The target was a four helix bundle protein from the Parcubacteria group.

Target sequence: MIGFVKKLPKNSITERLIPQMVGAGTAVGSNYCEADCAESNKDFIHKMAIANKESKESKHFLRMIVVADPSSASQARSLWKEANELNMIIMTIIKKAKITEANKATRPSKFT

Starting minibinder sequence: SEKEEEIEELRRLAEEAKKKAERLAEEMIELLEEAGLPVDEEVEESVYFIYMMMAKGAVKMAEKIIEELEEEEEE

This is the structural model for those sequences.
């Protein structure tokens, strides 16, 4: 009985969480597809930076999961930390890509 | 060489992003299941898109930088 009650989805949380997760996945996927079809590498990098910012919003889902199951708080905190680390790694690569693109655009002529 | 060090760092960062994204996607799905929330194919795809597409884009950016560094070395 107790396990049955704890395992049942709460309609209010399910109604809010699932559509938001699907929406976030669609938005990240759309930004990736737009980046993959980008007209330039600069545009690709820009769209990836936007997608990375949107993926940071996944922390809201962890909060909603903890509301549904408070015993998950420790695991949710661990995932929150790991997601932040992933976003930082991706941002580091984005910054390196931006520098590389800037250097290509400003490479001095050797004939001046 | 500084270019070889940059290439190794980019490879390390890209591999780390890919491994973290895979683990995060799996652990998020496990967390949802343990919380008693419904996990169907659409939810699984959404979780994988949130993390794995970001890592895939990061890998692609890193590979582009490495390609350009390697072309400079060949000159």
């Amino acid at each position: 009985m107790i396990g049955f009650v704890k395992k049942l989805p709460k309609n209010s949380i399910t109604e809010r969480l699932i559509p938001q997760m699907v929406g976030a996945g669609t938005a990240v996927g759309s930004n990736y597809c737009e980046a993959d079809c980008a007209e330039s590498n600069k545009d690709f990098i820009h769209k990836m930076a936007i997608a990375n910012k949107e993926s940071k919003e996944s922390k809201h889902f962890l909060r909603m999961i903890v509301v549904a199951d408070p015993s998950s708080a420790s695991q949710a905190r661990s995932l929150w930390k790991e997601a932040n680390e992933l976003n930082m790694i991706i941002m580091t690569i984005i910054k390196k890509a931006k520098i590389t693109e800037a250097n290509k655009a400003t490479r001095p002529s050797k004939f001046t | 060489s500084e270019k070889e060090e940059e290439i190794e760092e980019l490879r390390r960062l890209a591999e780390e992003a890919k491994k973290k994204a895979e683990r995060l996607a799996e652990e998020m799905i496990e967390l949802l299941e343990e919380a008693g929330l419904p996990v169907d194919e659409e939810v699984e795809e959404s979780v994988y898109f949130i993390y794995m597409m970001m890592a895939k884009g990061a890998v692609k950016m890193a590979e582009k930088i490495i390609e350009e560094l390697e072309e400079e070395e060949e000159e």

All structures and binding effects described here were computed predictions, not measurements.

## Mutant 1

The binder edits were Leu37→Ile/Phe49→Asn/Met54→Leu. Leu37, in the loop between the binder's two helices, had only grazed the target. In the second helix, Phe49 had covered target Gly25 and Gly29, and Met54 had met target Val28, Met48, Ala51, Asn52 and Ile90.

The mutant outperformed the starting design in silico and became the baseline. Ile37 packed against target Leu17, Ile18 and Ile65, Asn49 stayed on target Gly25, and Leu54 settled among target Ala51, Asn52, Ser55 and Ile90. Better hydrophobic packing at the loop may have helped, though no edit was tested alone.

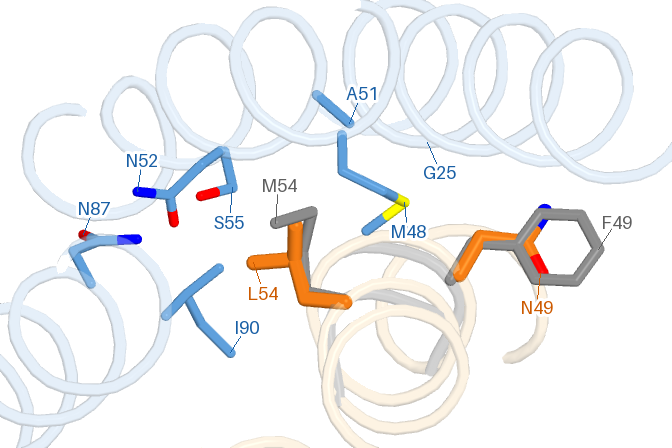
Met54→Leu and Phe49→Asn near target Gly25, Ala51 and Ile90, with old side chains gray, new ones orange and target residues blue. Here and below, any dashes link polar atoms that lie close in one sampled model; the text follows the consensus of the predictions, so the two can differ.

## Mutant 2

In Arg23→Asn/Glu42→Tyr/Lys64→Arg, the original arginine had formed a salt bridge with target Glu82, the glutamate had touched target Val22, and the lysine had rested on target Asn41.

Predicted binding was essentially unchanged, so the baseline stayed. Asn23 lost the bridge and Tyr42 only brushed the target, while Arg64 hydrogen-bonded to target Asn41 and lay against target Phe44. Either these contacts mattered little or the changes canceled.

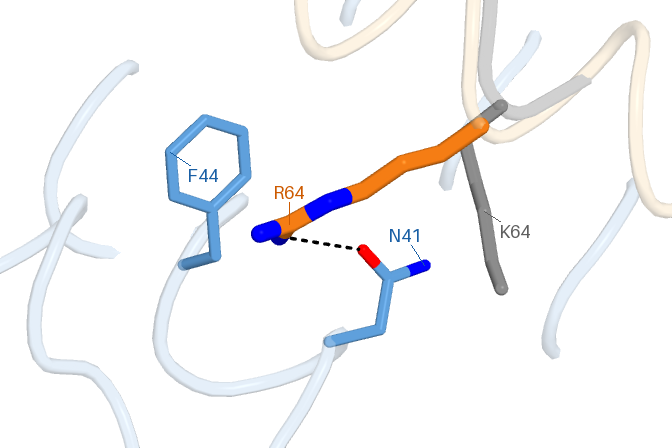
Lys64→Arg beside target Asn41 and Phe44.

## Mutant 3

Arg23→Ser/Leu32→Ala/Ile50→Asn/Leu54→Phe replaced the same bridging arginine and three hydrophobic residues. Leu32 had contacted target Met21 and Ile65; Ile50, target Ala24, Gly25 and Ser55; and Leu54, the site around target Ala51.

These edits were predicted to weaken binding and were dropped. Ala32 no longer reached the target and Asn50 kept only target Gly25, although Phe54 added target Met48. Lost nonpolar packing seemed a likelier cause than the lost bridge, which mutant 2 had done without.

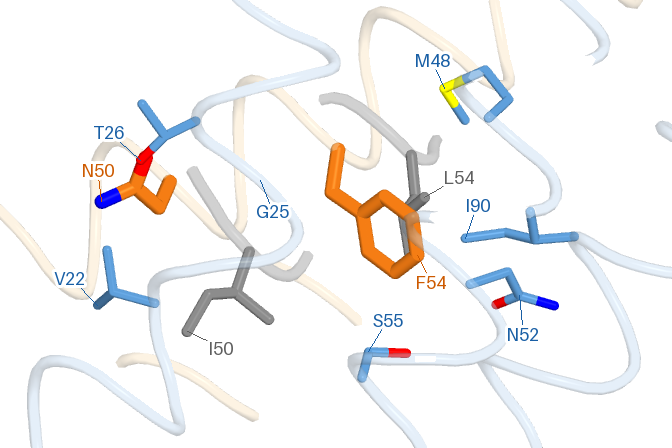
Leu54→Phe and Ile50→Asn near target Gly25, Met48 and Ile90.

## Mutant 4

Next came Ala35→His/Pro38→Thr/Glu42→Trp/Ile65→Val. Ala35 had touched target Asp69, and the loop's Pro38 had sat on target Thr14 and Ile18. Glu42 had met target Val22, and binder Ile65 target Lys96 and Ala97.

The mutant underperformed the baseline in silico. His35 gained hydrogen bonds to target Leu8 and Asp69, Trp42 stayed on target Val22, and Val65 shifted to target Ala97 and Thr100, but Thr38 had no lasting contact. Proline's rigid, nonpolar ring may have held the loop in place.

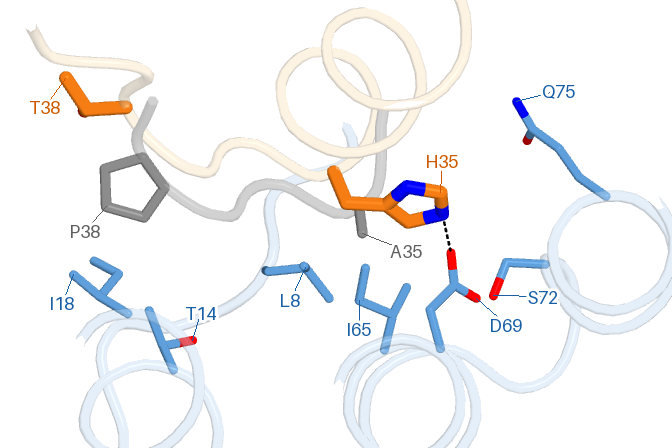
Ala35→His and Pro38→Thr near target Thr14, Ile18 and Asp69.

## Mutant 5

This mutant carried Met28→Arg/Lys60→Arg/Lys64→Asp/Glu75→Asp. Met28 had packed against target Leu62, and Lys60 had engaged target Tyr32, Asp36 and Phe44. Lys64 had touched target Asn41, and the terminal Glu75 had paired with target Lys110.

It was predicted to bind far more weakly. The modelled complex was too uncertain to show new contacts, but forcing arginine's charge against a hydrophobic leucine was a plausible cause.

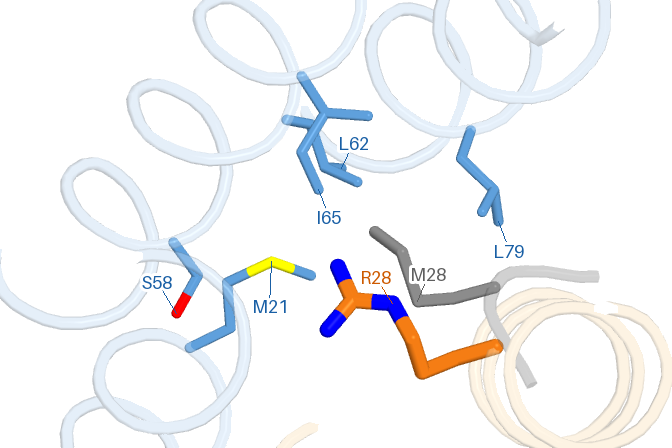
Met28→Arg near target Met21, Leu62 and Ile65.

## Mutant 6

The edits were Arg23→Lys/Leu24→Asp/Ala35→Ser/Glu72→Lys. Leu24, in the first helix, had nestled among target Leu79, Glu82, Ala83 and Leu86. Arg23 and Glu72 had formed salt bridges with target Glu82 and Arg107, respectively, and Ala35 had touched target Asp69.

In silico, the mutant underperformed by a wide margin, again without a reliable placement on the target. Asp24 was the chief suspect, since it would put a negative charge on a largely nonpolar patch beside a glutamate.

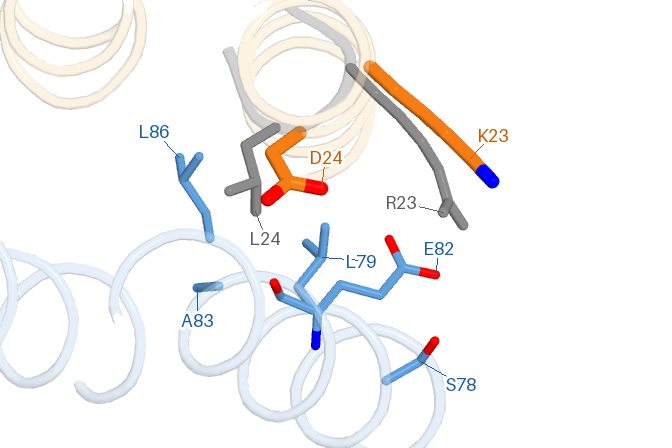
Leu24→Asp and Arg23→Lys near target Leu79, Glu82 and Leu86.

## Mutant 7

Glu41→Pro/Met53→Asn/Glu72→Arg changed a glutamate with no stable target contact, a methionine lying on target Gly29 and Tyr32, and the glutamate paired with target Arg107.

The mutant performed much like the baseline in silico and was not kept. Pro41 stayed clear of the target, Asn53 still touched target Tyr32, and Arg72 lost the salt bridge. That pairing near the binder's end therefore looked dispensable.

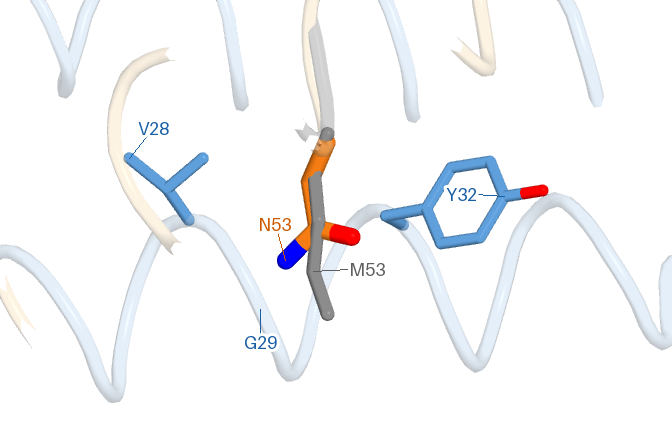
Met53→Asn beside target Val28, Gly29 and Tyr32.

## Mutant 8

In Leu24→Lys/Leu31→Val/Pro38→Asp, Leu24 had occupied the patch around target Ala83 and Leu86. Leu31 had packed among target Ile65, Gln75, Ala76 and Leu79, and Pro38 against target Thr14 and Ile18.

The combination was predicted to weaken binding sharply. Lys24 formed a salt bridge with target Glu82 but gave up the hydrophobic contacts, Val31 lost target Ile65 and Ala76, and Asp38 disengaged. Both charges at binder position 24 had now accompanied large losses, suggesting that it needed a nonpolar side chain.

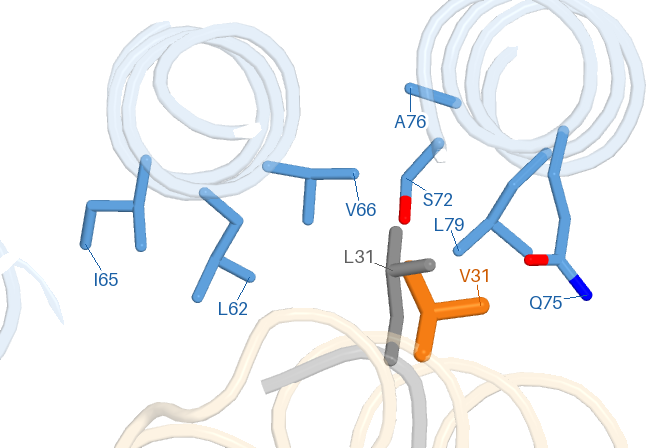
Leu31→Val among target Ile65, Val66, Gln75 and Leu79.

## Mutant 9

The next set was Lys20→Tyr/Asn49→Leu/Tyr51→Lys/Glu75→Met. Lys20 had formed salt bridges with target Glu82 and Glu85, and Tyr51 had hydrogen-bonded to target Ser58 and packed on target Leu86. Asn49 had touched target Gly25, and Glu75 target Lys110.

This mutant was predicted to bind much more weakly than the baseline. Tyr20 kept the packing but could not pair with the acids, and Lys51 scarcely reached the target. Leu49 moved to target Gly29, and Met75 made no stable contact. Losing the lysine's charge or the tyrosine's ring could each have been costly.

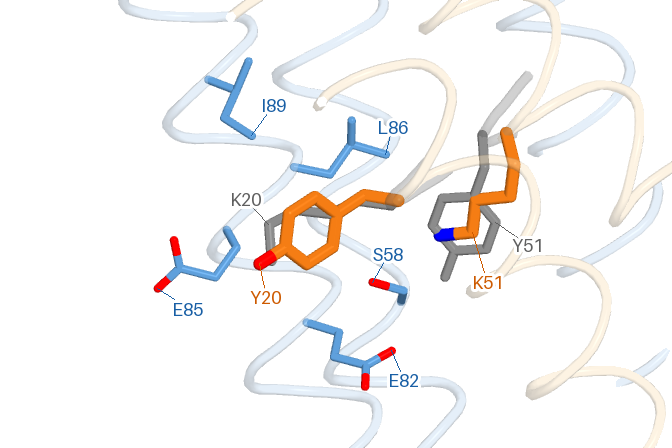
Lys20→Tyr and Tyr51→Lys near target Ser58, Glu82, Glu85 and Leu86.

## Mutant 10

Leu13→Lys/Arg23→Met/Lys56→Leu/Ala58→Val spanned both helices. Leu13 had lain on target Ile89, Ile93 and Lys96, Arg23 had paired with target Glu82, and Lys56 had touched target Tyr32. Ala58 had only approached target Ile90 and Ile93.

Predicted binding hardly moved, and the baseline stood. Lys13 packed on target Thr92 and Ile93, Met23 and Leu56 kept their predecessors' neighbors, and Val58 reached both nearby isoleucines. Its added packing may have offset losses elsewhere.

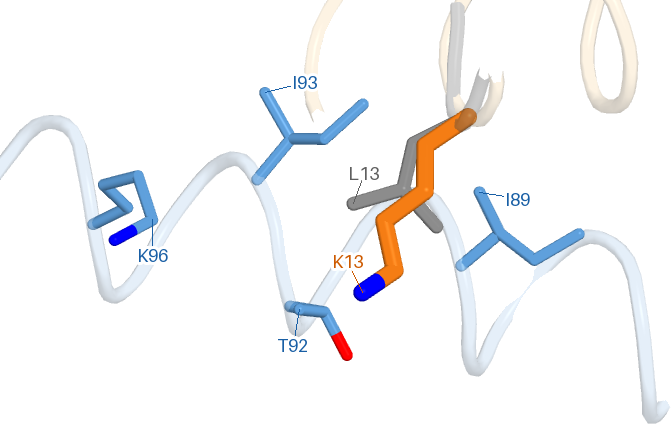
Leu13→Lys near target Ile89, Thr92, Ile93 and Lys96.

## Mutant 11

The edits were Leu13→Asp/Ser46→Gln/Glu68→Tyr. Leu13 had covered the patch around target Ile93, and Ser46 had skimmed target Met21, Val22 and Gly25. Glu68 had paired with target Lys104 while sitting near the like-charged target Glu101.

The mutant tied with the baseline in silico and was set aside. Asp13 bridged to target Lys96, Gln46 hydrogen-bonded to the backbone of target Thr26, and Tyr68 spread from target Thr100 to Arg107. Binder position 13 had now tolerated either charge, perhaps because it lay near the interface's edge.

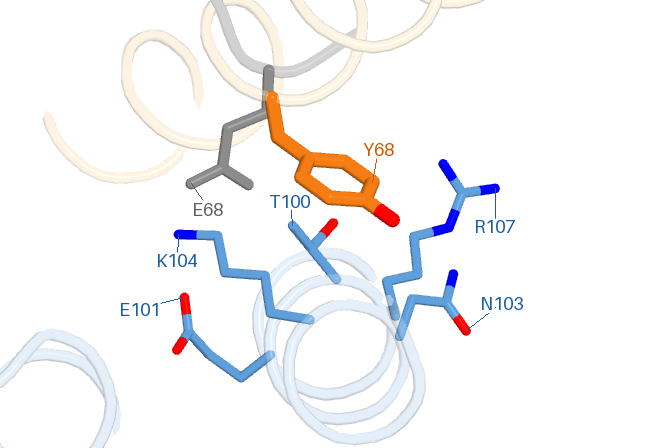
Glu68→Tyr near target Thr100, Lys104 and Arg107.

## Mutant 12

This mutant combined Leu13→Arg/Ala21→Ser/Leu31→Tyr/Ile50→Tyr. Leu13 had packed around target Ile93, and Ala21 had grazed target Leu86. Leu31 had filled the site between target Ile65 and Leu79, and Ile50 had faced target Ala24, Gly25 and Ser55.

It underperformed severely in silico. Arg13 and Ser21 sat much as their predecessors had, while Tyr31 and Tyr50 added hydrogen bonds to target Ser72 and the backbone of target Ser55, respectively. Binder Glu27 and Ala35 lost their packing, hinting that the bulky rings displaced their neighbors.

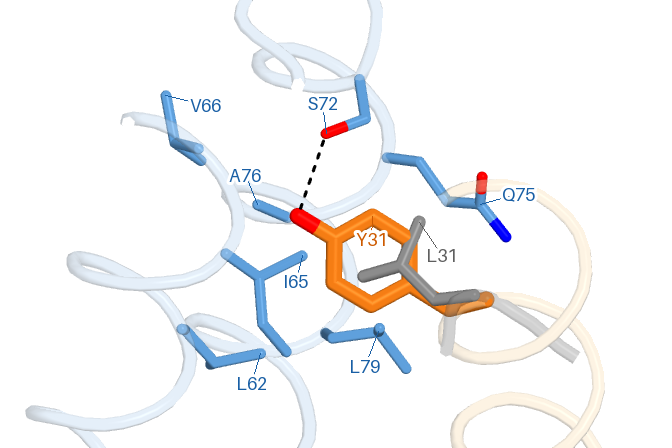
Leu31→Tyr among target Leu62, Ile65, Ser72 and Leu79.

## Mutant 13

In Leu31→Phe/Lys60→Tyr/Met61→Gln/Glu75→Arg, Leu31 had sat between target Ile65 and Leu79, while Lys60 and Glu75 had bridged to target Asp36 and Lys110. Met61 had reached into a hydrophobic cluster of target Phe44, Ile45, Met48, Ile93 and Ile94.

Binding was predicted to weaken. Both bridges vanished, and Gln61 hydrogen-bonded to target Asn41 but lost target Met48, Ile93 and Ile94. With Phe31, as with Tyr31, binder Glu27 and Ala35 lost their packing. Crowding, lost charge pairs and a polar group in the cluster could all have contributed.

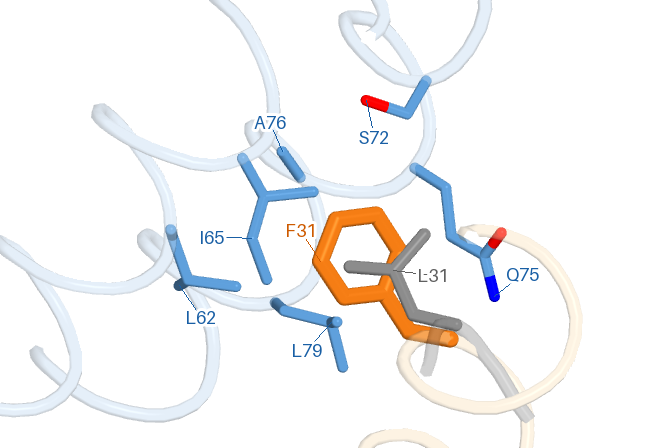
Leu31→Phe among target Leu62, Ile65, Ala76 and Leu79.

## Mutant 14

Glu42→Lys/Lys64→Arg/Glu71→Gln altered residues that had touched target Val22, target Asn41 and nothing consistently, in that order.

The edits had no clear effect on predicted binding and were not retained. Lys42 only grazed the target and Gln71 stayed free. Arg64 repeated its contacts with target Asn41 and Phe44, which apparently added little.

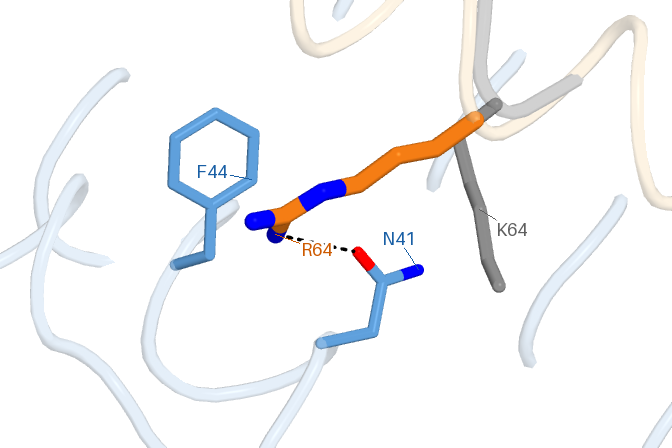
Lys64→Arg next to target Asn41 and Phe44.

## Mutant 15

The edits were Leu10→Tyr/Lys64→Glu/Glu68→Gln. Leu10 had touched target Lys96. Lys64 and Glu68 had each sat near a like charge, target Lys104 and Glu101 respectively, with Glu68 also bridging to that lysine.

Predicted binding was level with the baseline, which remained in place. Tyr10 added target Ile93, and Gln68 kept its packing without the charge. Glu64 took over both the bridge to target Lys104 and the proximity to target Glu101, so the electrostatics were probably just rearranged.

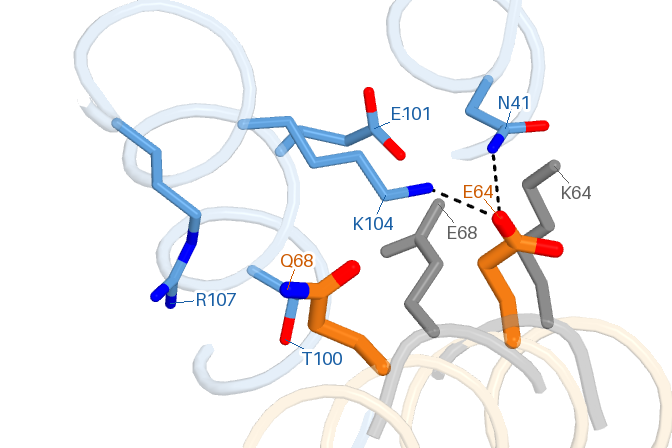
Glu68→Gln and Lys64→Glu near target Asn41, Glu101 and Lys104.

## Mutant 16

Ser46→Ala/Ile50→Leu/Met53→Leu/Ile65→Val lay entirely in the second helix. Ser46 had skimmed the surface around target Val22, and Ile50 had met target Ala24, Gly25 and Ser55. Met53 had rested on target Gly29 and Tyr32, and binder Ile65 on target Lys96 and Ala97.

The mutant was predicted to bind more tightly and became the new baseline. Leu50 reached target Phe61 and formed a backbone hydrogen bond with target Ser55. Ala46 still only skimmed the target, Leu53 kept target Tyr32, and Val65 met target Ala97 and Thr100. Binder Ala58 gained target Ile90, while binder Tyr51 lost target Ser58. A closer nonpolar fit was plausible, but no single edit could be credited.

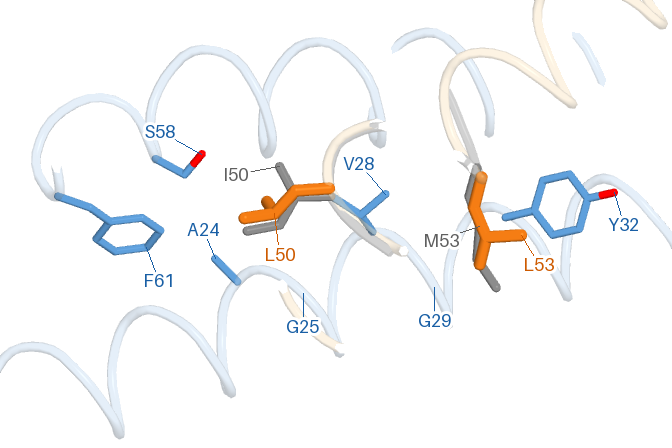
Ile50→Leu and Met53→Leu near target Ala24, Gly25, Tyr32 and Phe61.

## Mutant 17

Glu44→Lys/Lys64→Arg/Leu69→Tyr was built on that baseline, in which Glu44 and Leu69 had no lasting target contact and Lys64 only brushed target Asn41.

The result was a draw in silico, and the edits were dropped. Lys44 stayed free, Tyr69 grazed target Thr100, and Arg64 again found target Asn41 and Phe44. These positions seemed too peripheral to matter much.

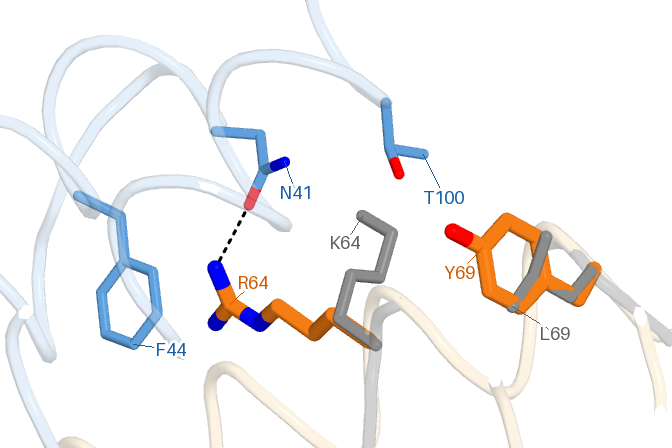
Lys64→Arg and Leu69→Tyr near target Asn41, Phe44 and Thr100.

## Mutant 18

In Glu16→Arg/Leu50→Tyr/Leu54→Gln/Lys64→Arg, Glu16 had touched target Ile89 and Lys64 had brushed target Asn41. Leu50 had packed on target Ala24, Gly25 and Phe61, and Leu54 on target Ala51, Asn52 and Ile90.

The mutant was predicted to bind more weakly. Arg16 stayed on target Ile89 and Arg64 met target Phe44. Tyr50 hydrogen-bonded to the backbone at target Glu57 and Ser58, but Gln54 retained none of the leucine's partners, touching only target Val28. Extra bulk at binder position 50 and polarity at 54 were the likely costs.

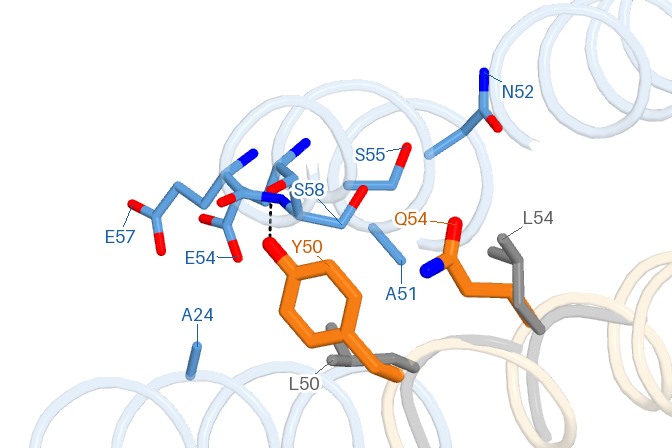
Leu50→Tyr and Leu54→Gln near target Ala24, Ala51, Glu57 and Ser58.

## What the predictions favored

Mutant 16 was the best design and far outperformed the start in silico, with a confidently predicted interface. It carried Leu37→Ile/Ser46→Ala/Phe49→Asn/Ile50→Leu/Met53→Leu/Met54→Leu/Ile65→Val.

Final sequence: SEKEEEIEELRRLAEEAKKKAERLAEEMIELLEEAGIPVDEEVEEAVYNLYMLLAKGAVKMAEKVIEELEEEEEE

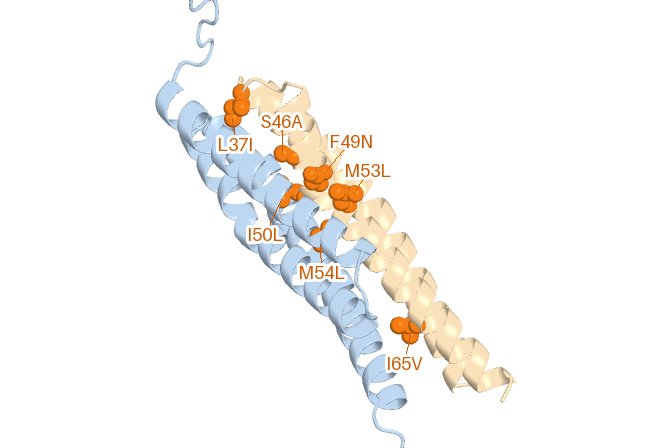
The final complex, with the target pale blue, the binder pale orange and side chains that differ from the start as orange spheres.

Because edits always came in groups, preferences at single positions remained inferences. The predictions favored medium-sized nonpolar side chains along both binder helices. In the first, Leu24, Met28, Leu31 and Leu32 covered target Met21, Leu62, Ile65, Leu79 and Leu86. In the second, Leu50 reached target Phe61, Leu54 met target Ile90, and Met61 filled the cluster around target Phe44, with the aromatic Tyr51 on target Leu86. Between the helices, Ile37 and Pro38 held the patch around target Ile18.

The favored charges were binder Lys20, facing target Glu82 and Glu85, and binder Lys60, facing target Asp36. Binder positions 13, 23, 42, 64, 68 and 72 tolerated varied chemistry. The predictions argued against charges at binder positions 24 and 28, shrinking 31 or 32, aromatic rings at 31 or 50, polar side chains at 50, 54 or 61, and replacing Pro38, even in mutants that gained hydrogen bonds or salt bridges.